# Shaping a nanobody against a SET domain methyltransferase

The starting design is a nanobody that lays its CDR2 and CDR3 loops across a SET domain-containing protein-lysine N-methyltransferase from an Acidobacteriota bacterium. All structures here are computer models, and every effect on binding is predicted from them rather than measured.

Target: MEKVVVHDSAIHGRGVFAARRIEPGEVIIDGCREVLNDEALEALPPEERIFISVMDGQNILMKPPARFVNHSCNPNARGTDRRDIAIRVIEAGEEVTVDYVAEHVPGLRLQCNCRAPNCRGLLVVPASSQE

Starting nanobody: QVQLVESGGGLAKPGGSLRLSCVATGTITPYSNRGWYRQAPGKDRELVAEILHTGKINYADSVKGRFTISRDDAKNAVYLQMSDLKSEDTAVYYCNIRQLDLAGAGGDPHEYWGQGTRVTVSS

In silico complex, binder last:
Amino acid sequence: MEKVVVHDSAIHGRGVFAARRIEPGEVIIDGCREVLNDEALEALPPEERIFISVMDGQNILMKPPARFVNHSCNPNARGTDRRDIAIRVIEAGEEVTVDYVAEHVPGLRLQCNCRAPNCRGLLVVPASSQE
Amino acid sequence: QVQLVESGGGLAKPGGSLRLSCVATGTITPYSNRGWYRQAPGKDRELVAEILHTGKINYADSVKGRFTISRDDAKNAVYLQMSDLKSEDTAVYYCNIRQLDLAGAGGDPHEYWGQGTRVTVSS
């Protein structure tokens, strides 16, 4: 039985949604993250190379469904280098979200559309503007 | 609407140099991979060089050591310094930017292409 389904999201693009009730501590997505060395990275099609994240100095290819997990300032899951794990009850039909800032993604600048009640909006390290 | 404007192409002699520039009009995010492709007459378009949003740089084997790619996020730009030009470098060069939407990692990248700038290397 699939725990999740991917479809259109009110947050952004597509998102990952619980297909059934998920309990705290339950593994939602296991894997879908592949460590790549430089040679493997260069061998990827260009359209796949946009899904590379850097974690602990390693290149990680995010695969479906993990690549579709959206950010929330009030998340219901947390990510690791291998898994997405529920941190509270996630009801069927509820979108699975993680906090990309709390997951320590280096150099990430994030416009947040999570629509959480306490959403901070755009998280930006101040930098030179581009018109 | 994002548009990519290439410049810097033209005629060069073997062993010469050219610098290609590509500047985007509109908003380009830091989560962008920027690169240069080329297409010679009768050949398929091929990757020349790219810089990933992570900072990793990739070059085609045919240009390693001769071409240098760089980017300027403040100017929405990507550059290609071409040195030691050879006749087989003759092609139309295209700027490419692929980026993720900043609203999240939702897997819907946007892709933009320039109209191309011609480079001709002839003795």

Residues are numbered sequentially along each chain, without an antibody numbering scheme. The binder's N33, H53, R98, L100 and P109 gather around I50, an oily side chain in a target loop. In CDR2, E50 and K56 form salt bridges with the target's R49 and E42, while CDR3 reaches out to the target's H12 and Y100.

Each variant makes swaps in the running best, initially this design, and is compared with it.

## 1. Positions 32 and 100

With S to V at position 32 and L to D at position 100, the modelled interaction gets much weaker, and the starting design stays. The variant cannot be placed reliably on the target. The binder's S32 only grazed the target's I50, but L100 rested against it. Putting a charge beside that hydrocarbon is a plausible cost, though the two swaps cannot be separated.

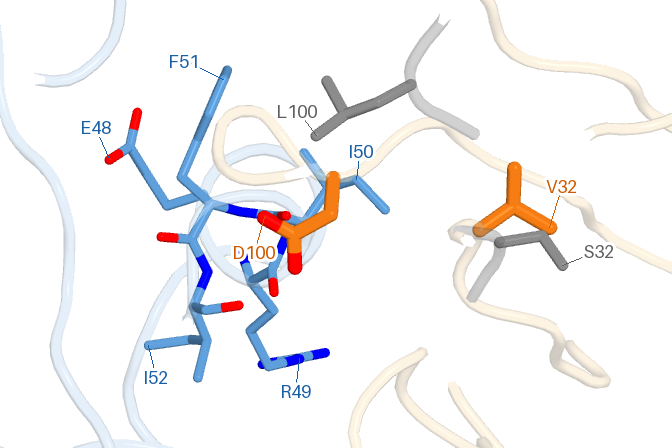
S to V at 32 and L to D at 100, overlaid on the earlier pose near the target's R49, I50 and F51, with old side chains gray, new ones orange and target residues blue. Dashes in these pictures mark polar contacts in a single prediction; a bond that most other predictions lack is treated as absent in the text.

## 2. Positions 102 and 105

Swapping L to I at position 102 and A to D at position 105 makes the modelled interaction far weaker, so neither is kept. No trustworthy pose emerges. The binder's L102 had little contact to lose, whereas A105 sat against the target's Y100. Aspartate may be poorly suited to replacing a small methyl group beside that ring.

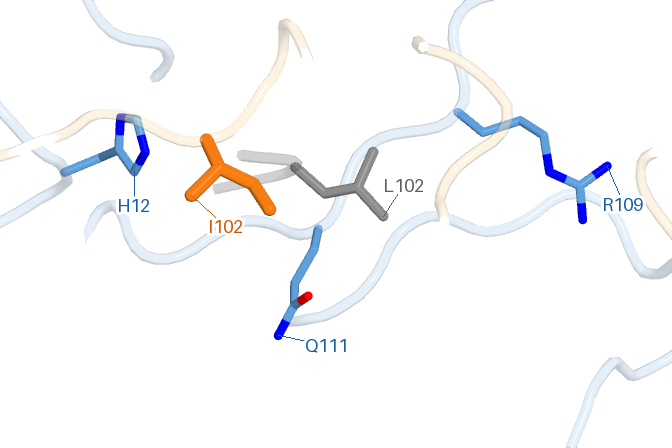
L to I at 102, overlaid on the earlier pose near the target's H12, R109 and Q111.

## 3. Positions 30 and 102

After P to V at position 30 and L to Y at position 102, the modelled interaction gets stronger, and this becomes the running best. Binder position 30 stays marginal, trading a brush with the target's R109 for one with its G107. At 102, leucine only skimmed the surface, while tyrosine settles against the target's Y100 and V105. That broad ring is the likelier source of the gain.

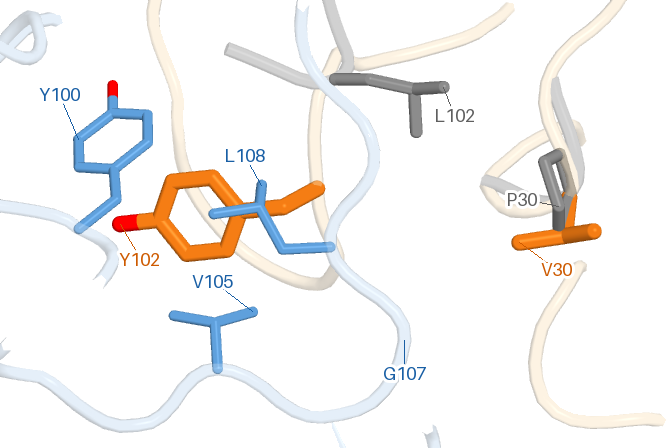
P to V at 30 and L to Y at 102, with the old binder overlaid on the new pose by the target's Y100, V105, G107 and L108.

## 4. Positions 56 and 107

K to N at position 56 and G to D at position 107 leave the modelled interaction much weaker, and both are dropped. The variant has no dependable placement. The binder's K56 had a salt bridge with the target's E42, which neutral asparagine cannot make. Its G107 shared a backbone hydrogen bond with the target's R67, and replacing flexible glycine might disturb that fit.

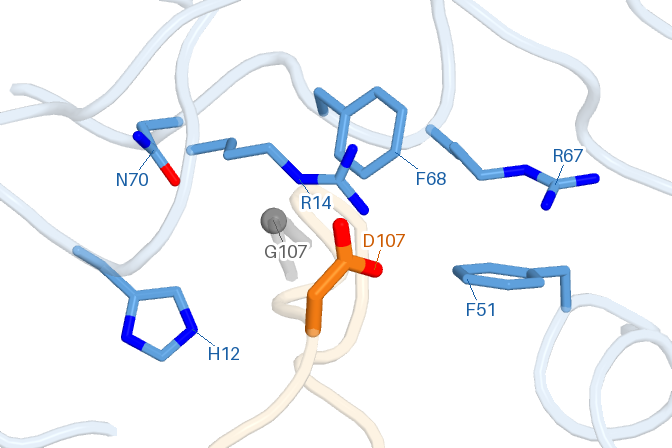
G to D at 107, overlaid on the earlier pose among the target's H12, R14, R67 and F68.

## 5. Positions 58 and 108

This variant carries N to L at position 58 and D to E at position 108, and the modelled interaction strengthens. Both join the running best. Where asparagine hardly reached the target, leucine lies against its helical residues E42 and R49, whose hydrocarbon stems can suit an oily neighbor. The binder's E108 preserves the salt bridge with the target's R14 and bonds to its backbone, though it leaves the target's H12 and F68.

Elsewhere, the binder's Y102 exchanges the target's V105 for H12 and L110. Binder K56 loses its bridge to target E42, and binder G107 its bond to target R67, so neither link appears essential.

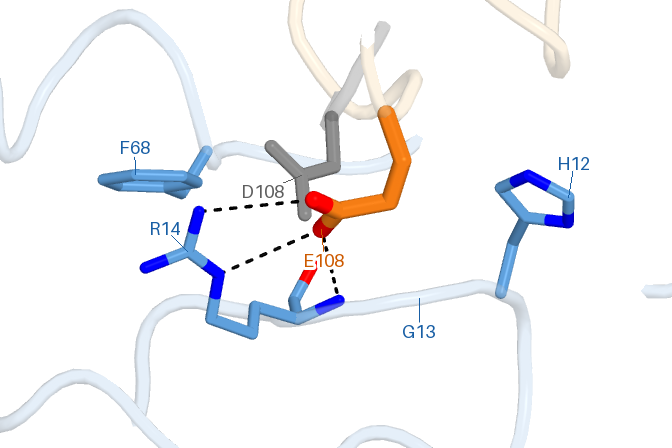
D to E at 108, beside the target's H12, G13, R14 and F68.

## 6. Positions 58 and 108

With L to I at position 58 and E to D at position 108, the modelled interaction is about the same, and the running best stands. Isoleucine covers the target's E42 and R49 as leucine did. Aspartate keeps the bridge to the target's R14 but gives up the backbone bond and the contact with its G13. This hints that the oily residue at 58 mattered more in variant 5 than the longer acid.

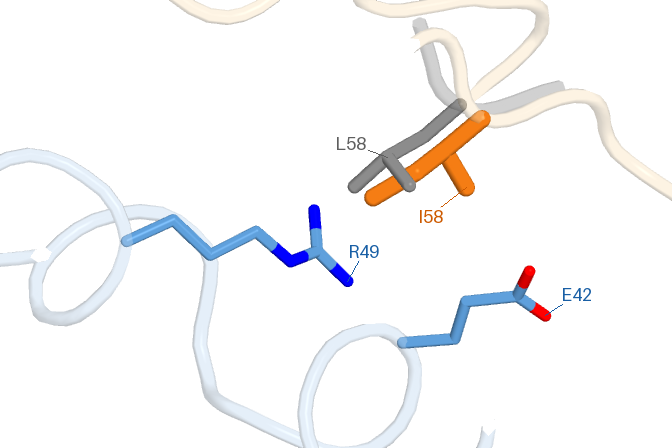
L to I at 58, next to the target's E42 and R49.

## 7. Positions 31 and 103

Y to L at position 31 and A to P at position 103 make the modelled interaction stronger, and both are carried forward. Binder position 31 lets go of the target's L108, while proline at 103 nestles against that residue and the target's Y100, which alanine only brushed.

The binder's Y102 now also meets the target's N70 and hydrogen bonds to the backbone of its H71. A backbone bond to the target's Y100 passes from binder A105 to G104, and binder G106 loses one to the target's R67. Proline's rigid ring may steady this arrangement, although its effect is not isolated.

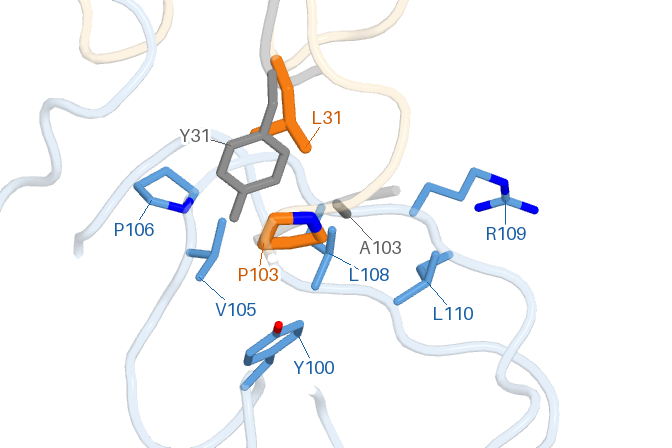
Y to L at 31 and A to P at 103, near the target's Y100, V105, L108 and L110.

## 8. Positions 100 and 102

The modelled interaction weakens with L to R at position 100 and Y to V at position 102, so the running best is unchanged. Arginine maintains leucine's contacts with the target's I50 and F51 and adds a bond to the backbone of I50. Valine still meets the target's H12 and L110 but loses its N70, H71 and Y100. The shorter reach at 102 is the more obvious suspect.

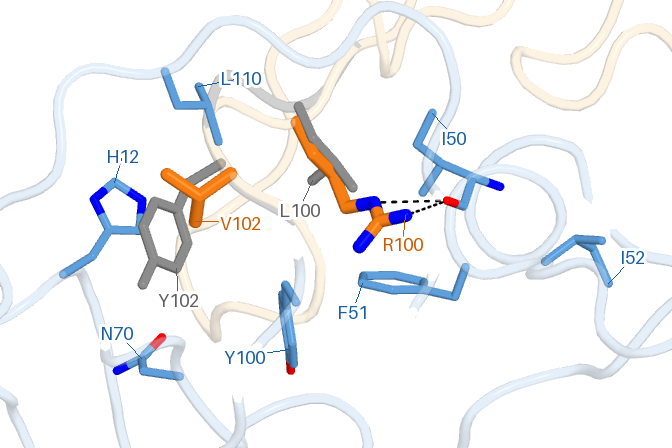
L to R at 100 and Y to V at 102, with the target's H12, I50, F51, N70, Y100 and L110.

## 9. Positions 53 and 102

H to Y at position 53 and Y to R at position 102 give a weaker modelled interaction and are set aside. Histidine bonded to the target backbone at both I50 and I52, and tyrosine keeps only the I52 link. Arginine at 102 finds the backbone of the target's Q111 but abandons its N70, H71 and Y100. Length alone seems unable to replace the ring, though either swap could contribute.

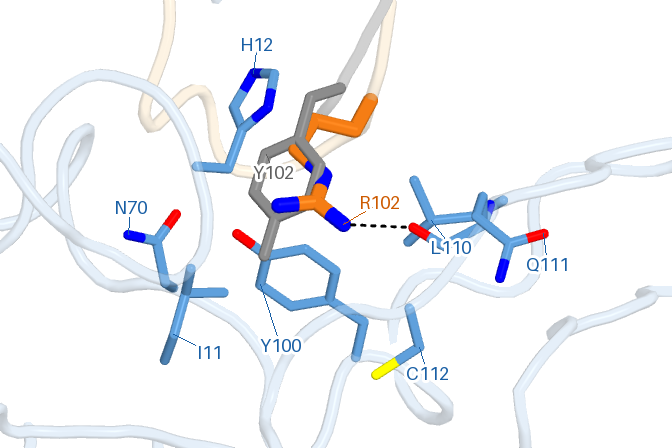
Y to R at 102, among the target's H12, N70, Y100, L110 and Q111.

## 10. Positions 50 and 98

When the binder takes E to F at position 50 and R to P at position 98, the modelled interaction gets weaker. Neither stays. Phenylalanine contacts the target's L41 and R49 but sacrifices the salt bridge with R49. Proline retains the target's P46 while losing its E47 and I50. A new hydrogen bond from binder Y37 to target R49 apparently does not compensate.

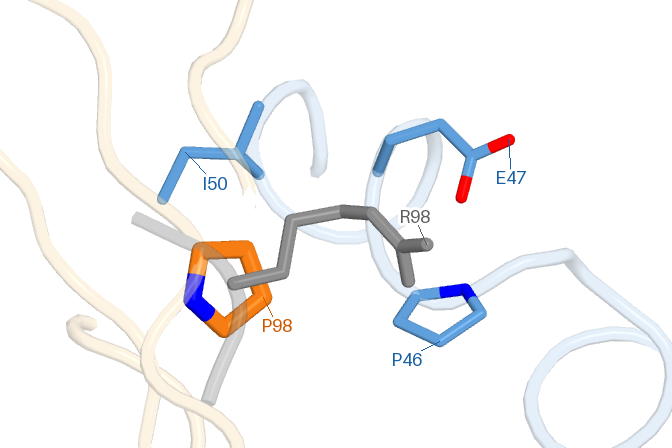
R to P at 98, facing the target's P46, E47 and I50.

## 11. Positions 100 and 107

L to M at position 100 and G to E at position 107 leave the modelled interaction essentially unchanged, and the running best holds. Methionine, also hydrophobic, takes over leucine's place against the target's I50 and F51. Glutamate adds contact with the target's H12 without evident benefit. An acid can therefore be tolerated at binder position 107, which cautions against blaming its charge alone for variant 4.

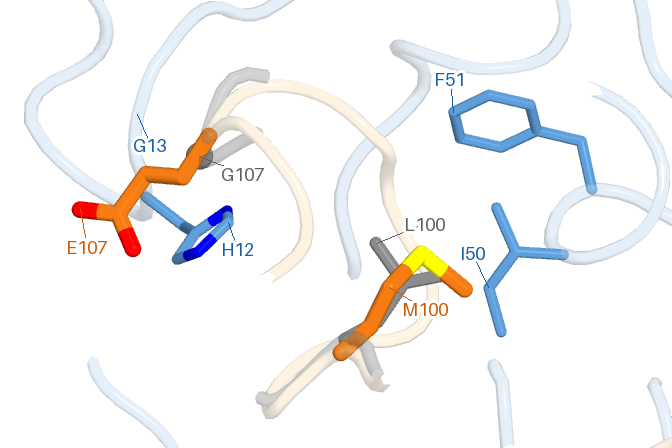
L to M at 100 and G to E at 107, by the target's H12, G13, I50 and F51.

## 12. Positions 32 and 102

Pairing S to F at position 32 with Y to F at position 102 weakens the modelled interaction, and the pair is discarded. Despite its size, the binder's F32 still only grazes the target's I50. At 102, phenylalanine keeps the target's H12 but loses its N70, Y100, L110 and the bond to H71. Tyrosine's hydroxyl may be what holds the ring in place.

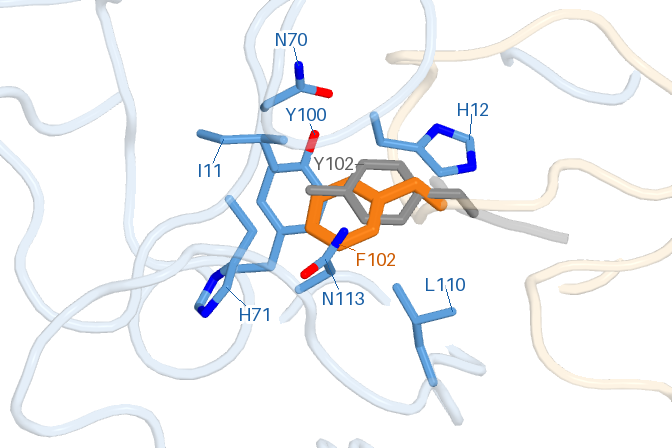
Y to F at 102, near the target's H12, N70, H71, Y100 and L110.

## 13. Positions 104 and 107

The modelled interaction holds steady with G to S at position 104 and G to A at position 107, so the running best remains. Serine trades glycine's backbone bond to the target's Y100 for a hydrogen bond to its N70 and contact with its F68, seemingly an even exchange. Alanine, like glycine, stays at the fringe of the target's H12 and G13.

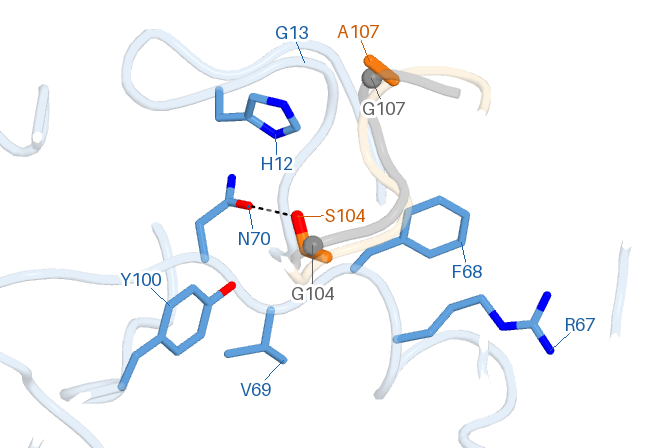
G to S at 104 and G to A at 107, with the target's H12, G13, F68, N70 and Y100.

## 14. Positions 102 and 103

Y to L at position 102 and P to V at position 103 produce a weaker modelled interaction and are not kept. Leucine merely skims the target's L110 and Q111, giving up tyrosine's broad footprint. Valine meets the target's H12 instead of its Y100 and L108. The binder's G104 and A105 also lose backbone bonds, suggesting that this stretch of CDR3 shifts as a unit.

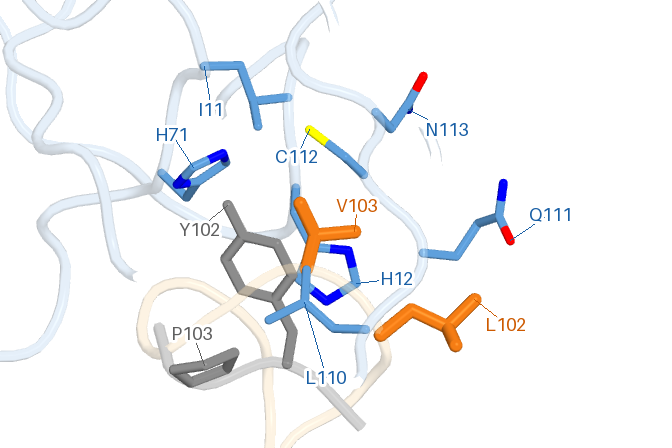
Y to L at 102 and P to V at 103, near the target's H12, H71, L110 and Q111.

## 15. Positions 53 and 58

With H to F at position 53 and L to R at position 58, the modelled interaction gets far weaker, and the running best is retained. No convincing pose is found, so explanations are tentative. Phenylalanine's ring cannot supply histidine's hydrogen bonds to the target's I50 and I52. Arginine brings positive charge to where leucine touched the target's L41, E42 and R49, and might be repelled by R49.

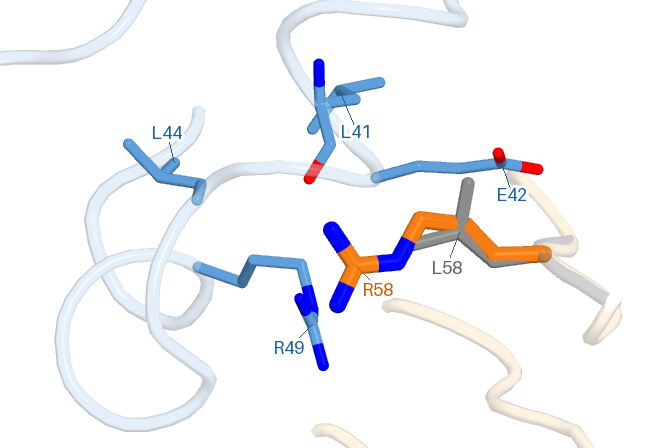
L to R at 58, overlaid on the earlier pose beside the target's L41, E42 and R49.

## 16. Positions 98 and 104

R to F at position 98 and G to Q at position 104 make the modelled interaction weaker, and both are left behind. Phenylalanine holds the target's P46 and E47 but, like proline earlier, misses its I50. Glutamine leans on the target's Y100 without glycine's backbone bond, and binder A105 loses its bond to the target's R67. Position 104 may have room for serine but little more.

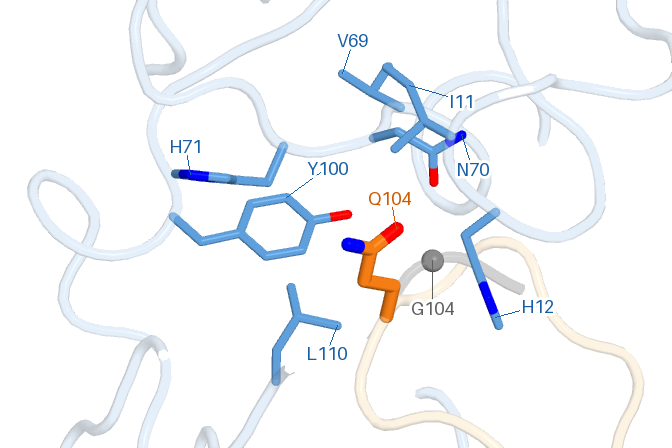
G to Q at 104, among the target's H12, N70, H71 and Y100.

## What this target wants

The best design overall is variant 7, which carries V30, L31, L58, Y102, P103 and E108. Its modelled interaction is much stronger than the starting design's, though the predicted interface is only moderately certain.

Final nanobody: QVQLVESGGGLAKPGGSLRLSCVATGTITVLSNRGWYRQAPGKDRELVAEILHTGKILYADSVKGRFTISRDDAKNAVYLQMSDLKSEDTAVYYCNIRQLDYPGAGGEPHEYWGQGTRVTVSS

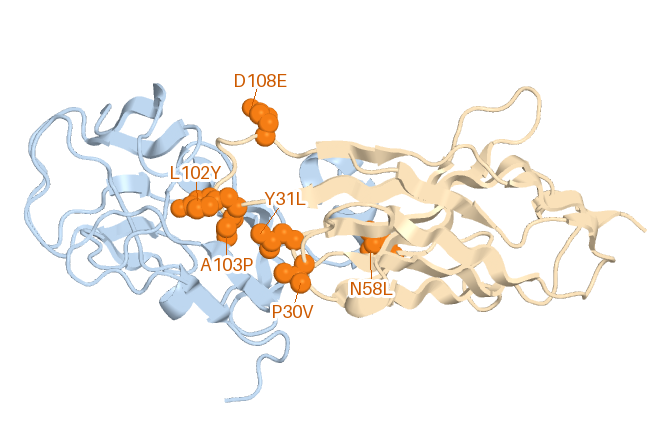
The final complex, with the target pale blue, the binder pale orange and side chains that differ from the start as orange spheres.

Since swaps came in pairs, single-position preferences are inferences. In CDR3, the predictions favor tyrosine at 102, spanning the target's H12, N70, Y100 and L110 and bonding to its H71. Every variant that replaced it has a weaker modelled interaction. They also favor proline at 103 and small residues at 104 and 105, where the binder's backbone bonds to the target.

Around the target's I50 and F51, the predictions favor hydrophobic leucine or methionine at binder position 100, supported by P109 and the long side chain of R98. In CDR2, they favor histidine at 53 for backbone hydrogen bonds, glutamate at 50 to pair with the target's R49, and leucine or isoleucine at 58. Binder K56, now bridging to the target's D38, looks worth keeping, while 107 and 108 allow some variation.

The predictions argue against charge at binder positions 58, 100 and 105, bulk at 104, and any swap that gives up the hydrogen bonds made from 53 or 102.